# Minibinder variants against a Chloroflexota DUF7718 domain-containing protein

Target, a DUF7718 domain-containing protein from Chloroflexota: MKVCLSCDSIFAKMNEREFAFGTELSGVIIRVCFQKEHGRILWFVVQLEIILDEQWLPVTRYDTAHGFIHRDDMRPNGEQFKSPLLFPSYEDGMNFAINDLRTNAAWHVERYKQWKSQN

Starting binder: NLEEDYLYVKQNEKEFKAFIRRLLKKDLEFDEIWQILTKEYSVLIASILFEMAVQIYLKEDDEQ

Modelled complex:
Amino acid sequence: MKVCLSCDSIFAKMNEREFAFGTELSGVIIRVCFQKEHGRILWFVVQLEIILDEQWLPVTRYDTAHGFIHRDDMRPNGEQFKSPLLFPSYEDGMNFAINDLRTNAAWHVERYKQWKSQN
Amino acid sequence: NLEEDYLYVKQNEKEFKAFIRRLLKKDLEFDEIWQILTKEYSVLIASILFEMAVQIYLKEDDEQ
Repeated sequence: MKVCLSCDSIFAKMNEREFAFGTELSGVIIRVCFQKEHGRILWFVVQLEIILDEQWLPVTRYDTAHGFIHRDDMRPNGEQFKSPLLFPSYEDGMNFAINDLRTNAAWHVERYKQWKSQN
Repeated sequence: NLEEDYLYVKQNEKEFKAFIRRLLKKDLEFDEIWQILTKEYSVLIASILFEMAVQIYLKEDDEQ
């Protein structure tokens, strides 16, 4: 899996892009990493992050790590819940992921903050 | 507010798309596009426009 969490554009591989942008919520951003060749997305990571104690922490991530699209719901205790997703293409999945994390950022953050270890 | 911002972008969608396509042709990094948008617009509107930029890039730039 290629996750470009600390990579700057100056050291990125050819045709890889990494960037982040803000949401309606202060201290909440969306980080995007992907590689595109000949009109096709080879892989992507789209991740909602919150800043806590001067650290950006993952909240929800969409990625293609296992050769298909899935969503990871992060938990404060370090666990995560993975859900496979089906889209017609990686482009469609990437667009969906960005839209979901931008429009539902508050929901994702509240899910993360309200998590409790129980059945 | 949120609804008003969505409507504002939608009501001016053609103009915003033309602006975004011009930015995409300038060989700018996406971080630079974000900075430009946040200089002109609130973070909420800028985020809507930035998503539009990524959507256009993923669909149209590959076919050129």

All structures are computed, and each effect comes from comparing predicted interfaces, not from measurement.

1. Q: Assume glutamate is introduced in place of the binder's Ser47. Is binding predicted to drop?
A: Yes, sharply. Ser47, on helix 3, lies against the target's Arg102. Glutamate might seem a natural partner for arginine, but this variant cannot be placed reliably on the target. The site may lack room for a longer, charged side chain.

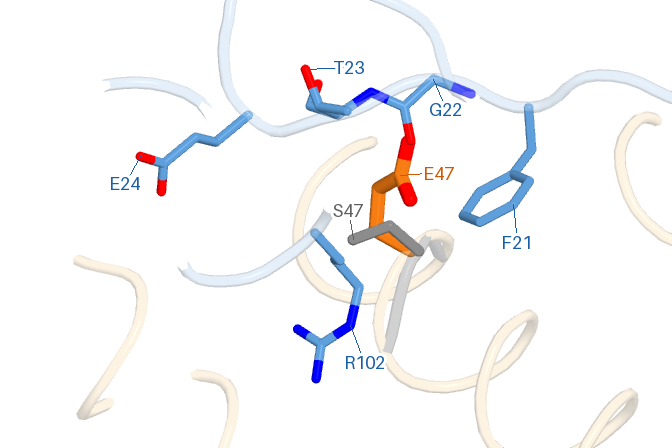
Glutamate (orange) in place of Ser47 (gray), overlaid on the incumbent's pose, with target Phe21, Gly22, Thr23, Glu24 and Arg102 (blue). Throughout, dashed lines are the polar contacts of just the one model drawn; the description keeps to bonds found in a majority of the models.

2. Q: What is your best estimate: does aspartate in place of the binder's Leu58 strengthen, weaken or preserve binding?
A: Weakens it greatly, by this estimate. Leu58, on helix 3, nestles among the target's Phe34, Ile41, Glu91 and Met94. With aspartate, no dependable complex emerges, probably because a negative charge suits neither this largely hydrophobic patch nor its glutamate.

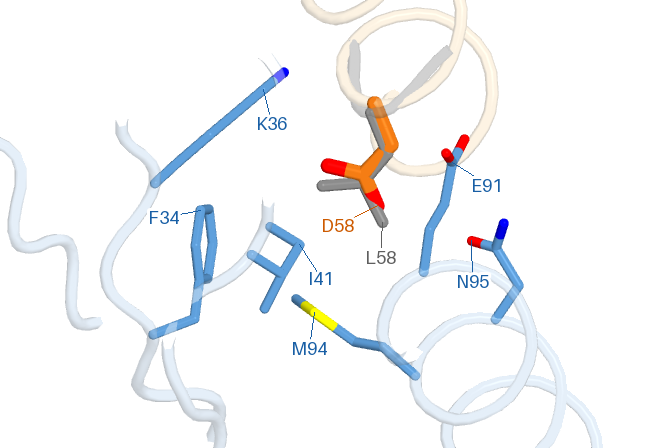
Aspartate in place of Leu58, overlaid on the incumbent's pose, with target Phe34, Ile41, Glu91 and Met94.

3. Q: True or false: asparagine in place of the binder's Val43, with phenylalanine in place of Glu51, changes binding very little.
A: False; predicted binding deteriorates badly, leaving the pose uncertain. Both sit on helix 3. Val43 only grazes the target's Gly22 and Thr23, whereas Glu51 touches target Ile98, hydrogen-bonds to Asn99 and forms a salt bridge with Arg102. Phenylalanine can make neither polar link, a plausible cause, though either mutation could contribute.

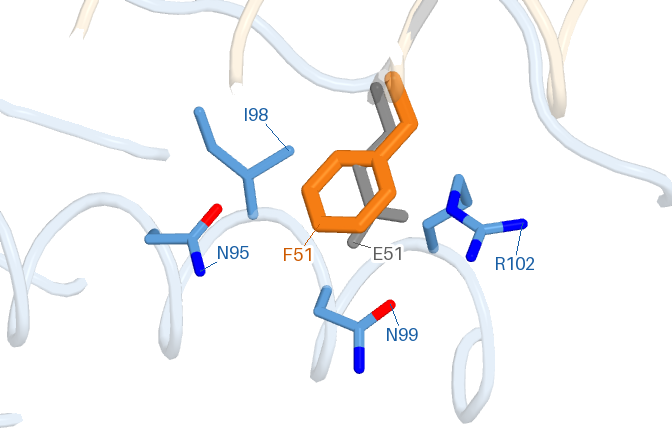
Phenylalanine in place of Glu51, with target Asn95, Ile98, Asn99 and Arg102.

4. Q: How does valine in place of the binder's Trp34 change affinity?
A: It is predicted to lower it steeply. Trp34, on helix 2, rests on the target's Phe21 and Gly22. Glycine leaves the backbone accessible to a broad ring, and valine is probably too short to cover that surface. The variant finds no convincing fit.

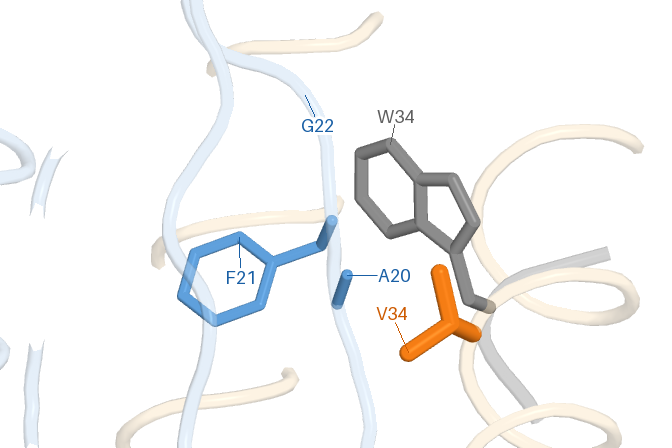
Valine in place of Trp34, with target Ala20, Phe21 and Gly22.

5. Q: Does the variant with glutamine in place of Asp31 and aspartate in place of Tyr57 bind less well than the incumbent?
A: Yes, far less well in the prediction, with no reliable placement. Asp31, on helix 2, touches the target's Phe19. Tyr57, on helix 3, lies against target Arg17, Phe34 and Lys36, with a hydrogen bond to Arg17 and a backbone hydrogen bond to Lys36. Losing that ring may outweigh any attraction between aspartate and the basic residues, but the mutations' effects cannot be separated.

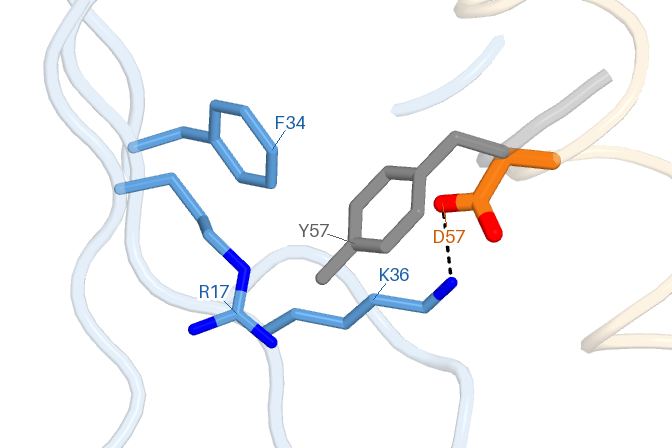
Aspartate in place of Tyr57, with target Arg17, Phe34 and Lys36.

6. Q: Would you kindly tell me whether the variant with phenylalanine in place of Leu58 binds more tightly or more loosely than the incumbent?
A: Much more loosely, as modelled. Leucine's contacts with target Phe34, Ile41, Glu91 and Met94 give way to an uncertain arrangement. Hydrophobicity alone seems insufficient here, and the rigid ring may be too bulky.

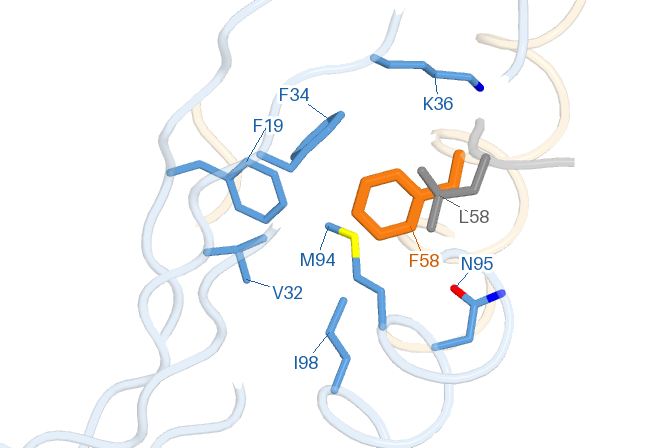
Phenylalanine in place of Leu58, with target Phe19, Val32, Phe34, Met94 and Ile98.

7. Q: Assume tyrosine is introduced in place of the binder's Glu51. Is binding predicted to drop?
A: Yes, a long way, and no trustworthy complex remains. Tyrosine cannot reproduce the salt bridge to the target's Arg102, and its ring probably fits poorly where glutamate reaches target Asn99.

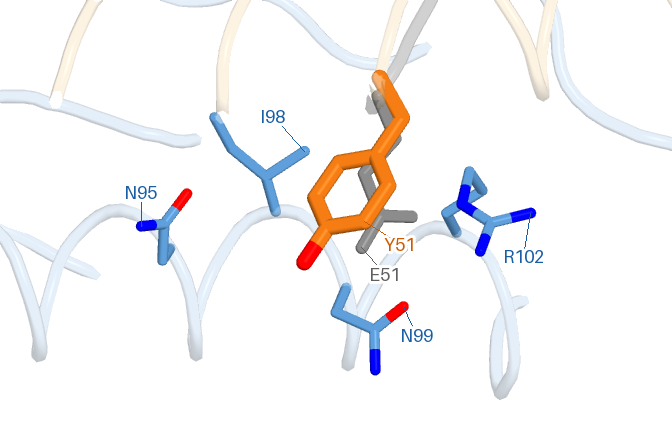
Tyrosine in place of Glu51, with target Asn95, Ile98, Asn99 and Arg102.

8. Q: Could you estimate whether asparagine in place of the binder's Gln55, with aspartate in place of Tyr57, strengthens, weakens or preserves binding?
A: Weakens it severely, by this estimate, leaving the new contacts unresolved. Gln55, on helix 3, only brushes the target's Asn95, while Tyr57 engages target Arg17, Phe34 and Lys36. Both variants carrying Asp57 fare badly, which suggests the tyrosine matters, although neither changes it alone.

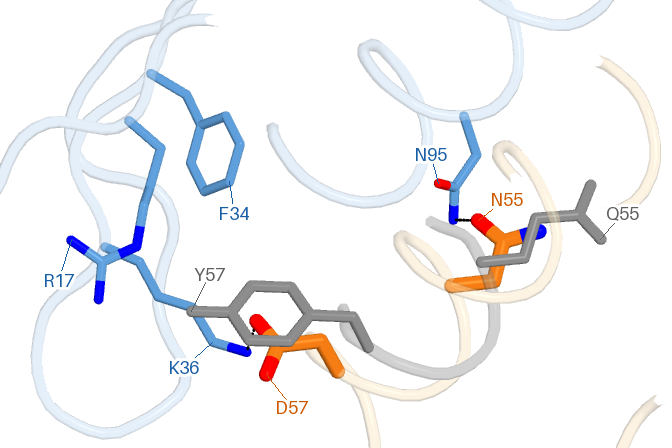
Aspartate in place of Tyr57 and asparagine in place of Gln55, with target Arg17, Phe34, Lys36 and Asn95.

9. Q: True or false: glutamine in place of the binder's Phe50 changes binding very little.
A: False; predicted binding improves, and this variant becomes the incumbent. Both side chains reach from helix 3 to the target's Phe19 and Phe21. Elsewhere, binder Asp31 gains a hydrogen bond to the backbone of target Ala20 and binder Ser47 meets target Phe21, while binder Leu58 loses touch with target Phe34. A slimmer, flexible side chain may let the helices settle more comfortably.

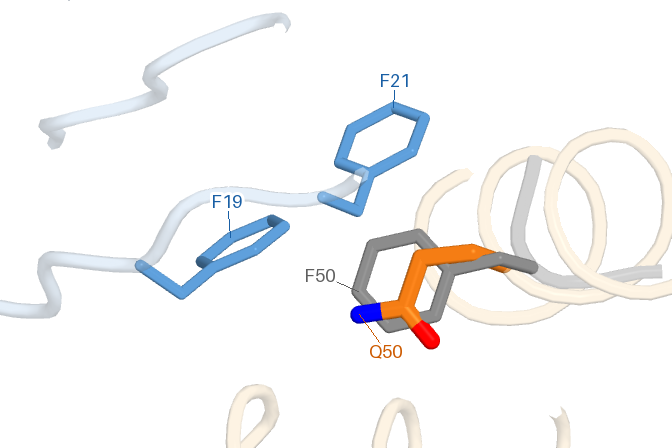
Glutamine in place of Phe50, with target Phe19 and Phe21.

10. Q: How does leucine in place of the binder's Asp61 change affinity?
A: It is expected to lower it greatly. Asp61, late in helix 3, makes only glancing contact with the target's Lys36 and Gly39, yet the leucine variant has no dependable pose. Losing a negative charge near the lysine might matter, but these contacts do not explain so large an effect.

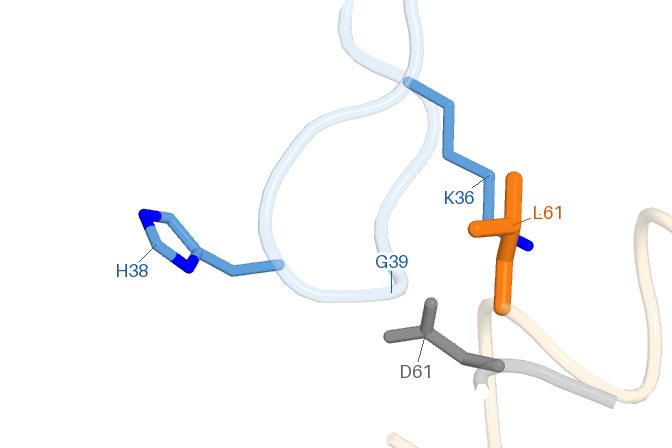
Leucine in place of Asp61, overlaid on the incumbent's pose, with target Lys36, His38 and Gly39.

11. Q: Does the variant with methionine in place of Phe30 and leucine in place of Gln50 bind less well than the incumbent?
A: Yes, it is predicted to bind far less well, and its placement is uncertain. Phe30, on helix 2, presses against the target's Arg17 and Phe19, and binder Gln50 against target Phe19 and Phe21. The lost ring, leucine's branched shape or both could disturb the fit around Phe19.

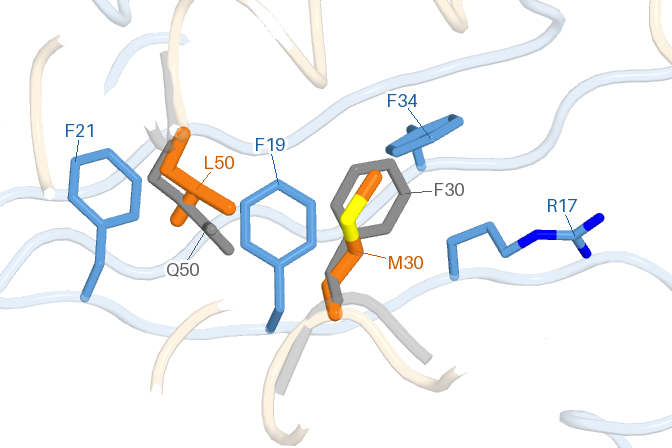
Leucine in place of Gln50 and methionine in place of Phe30, with target Arg17, Phe19, Phe21 and Phe34.

12. Q: Would you please tell me whether the variant with glycine in place of Phe30 binds more tightly or more loosely than the incumbent?
A: Far more loosely, as computed, with no convincing complex. Glycine leaves no side chain to meet the target's Arg17 and Phe19, and its flexibility may also destabilize binder helix 2.

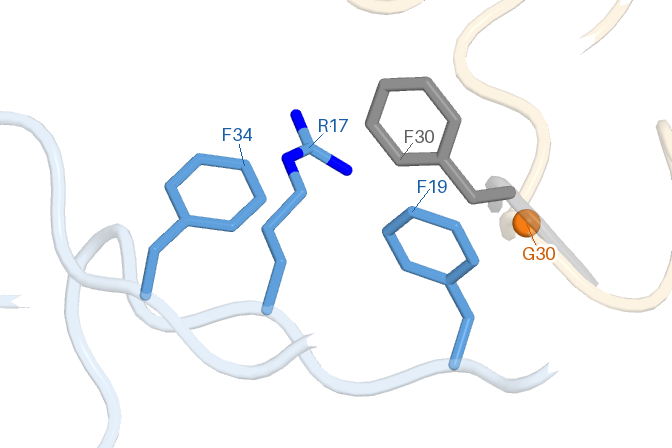
Glycine in place of Phe30, overlaid on the incumbent's pose, with target Arg17, Phe19 and Phe34.

13. Q: Assume tyrosine is introduced in place of the binder's Leu2. Is binding predicted to drop?
A: No, it is predicted to stay about level, and the incumbent stands. Leu2, on helix 1, leans on the target's Glu24, which tyrosine only skims. That contact appears to contribute little.

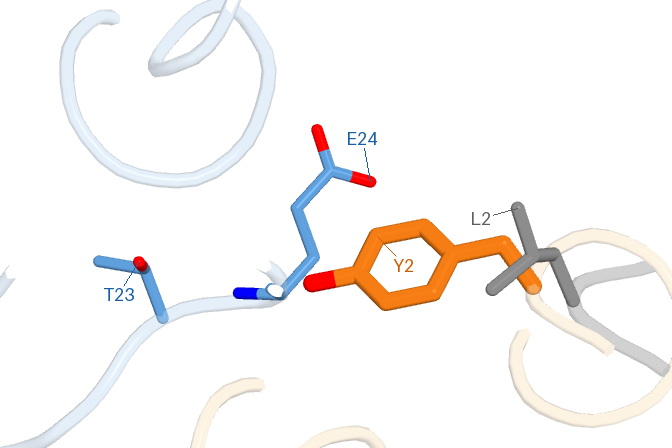
Tyrosine in place of Leu2, with target Thr23 and Glu24.

14. Q: By your best estimate, does methionine in place of the binder's Gln50, with glutamine in place of Glu51, strengthen, weaken or preserve binding?
A: Strengthens it, by this estimate, and both mutations carry forward. Met50 keeps the contacts with target Phe19 and Phe21, whose rings plausibly suit a flexible, nonpolar chain. Gln51 still meets target Ile98 and hydrogen-bonds to Asn99, while a hydrogen bond replaces the salt bridge to Arg102. Binder Ser47 trades contact with target Phe21 for a hydrogen bond to the Gly22 backbone, and binder Asp62 gains a salt bridge with target Lys36. This comparison alone cannot apportion the credit.

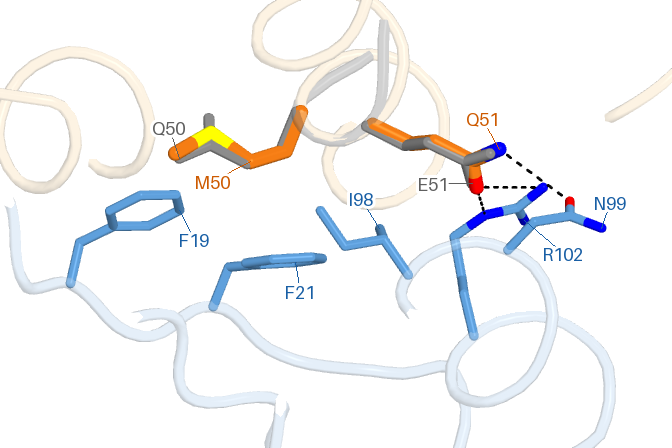
Methionine in place of Gln50 and glutamine in place of Glu51, with target Phe19, Phe21, Ile98, Asn99 and Arg102.

15. Q: True or false: glutamate in place of the binder's Gln51 changes binding very little.
A: True, as predicted, so the incumbent keeps Gln51. Glutamate restores the salt bridge with target Arg102 and retains the hydrogen bond to Asn99, while binder Leu44 gains contact with target Glu24. Charge seems optional here, which points to Met50 as the main source of the preceding gain.

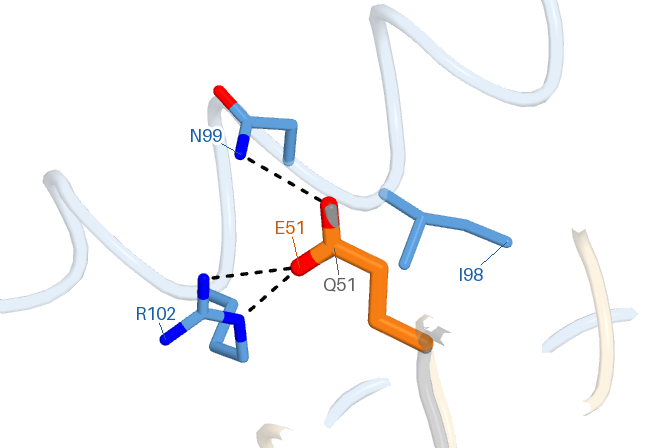
Glutamate in place of Gln51, with target Ile98, Asn99 and Arg102.

16. Q: How does isoleucine in place of the binder's Leu58 change affinity?
A: It lowers predicted affinity, so leucine stays. Isoleucine keeps the contacts with target Ile41 and Met94 and adds Glu91. Binder Ser47 swaps its hydrogen bond to target Gly22 for contact with Phe21, and binder Glu60 gains a backbone hydrogen bond to target Lys36. Binder Leu2 and Asp62 lose their packing against target Glu24 and Gly39, respectively. Branching nearer the backbone may shift how the binder sits.

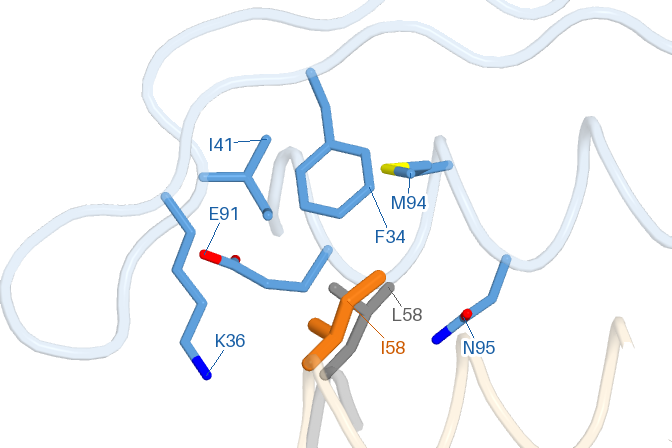
Isoleucine in place of Leu58, with target Phe34, Ile41, Glu91 and Met94.

The best design overall, with methionine in place of Phe50 and glutamine in place of Glu51, is predicted to bind far better than the start: NLEEDYLYVKQNEKEFKAFIRRLLKKDLEFDEIWQILTKEYSVLIASILMQMAVQIYLKEDDEQ

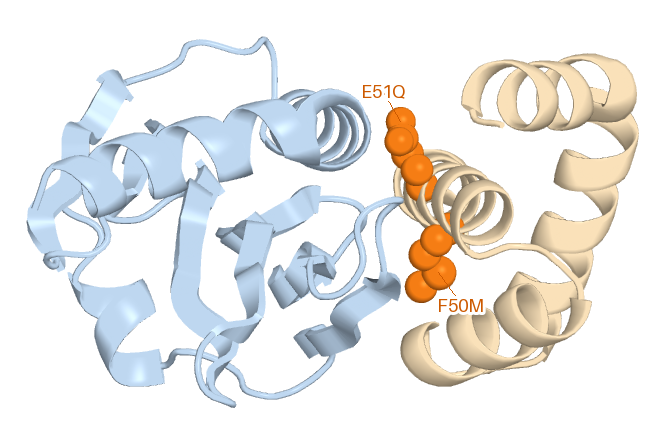
The final complex, with the target pale blue, the binder pale orange, and the side chains of binder Met50 and Gln51 as orange spheres.

The predictions favor a binder that covers the target's strand from Arg17 to Gly22 with aromatic side chains at binder positions 30 and 34 and a flexible one at 50, where methionine appears best, then glutamine, then phenylalanine. Facing target Asn99 and Arg102, they favor glutamine or glutamate at 51, with a small serine nearby at 47. Leucine at 58 suits target Ile41 and Met94. Binder Asp61 is worth keeping, as is Tyr57 on less direct evidence, while position 2 accepts leucine or tyrosine.

The predictions argue against shrinking binder positions 30 or 34, putting aromatic rings at 51 or 58, and using glutamate at 47, aspartate or isoleucine at 58, or leucine at 61.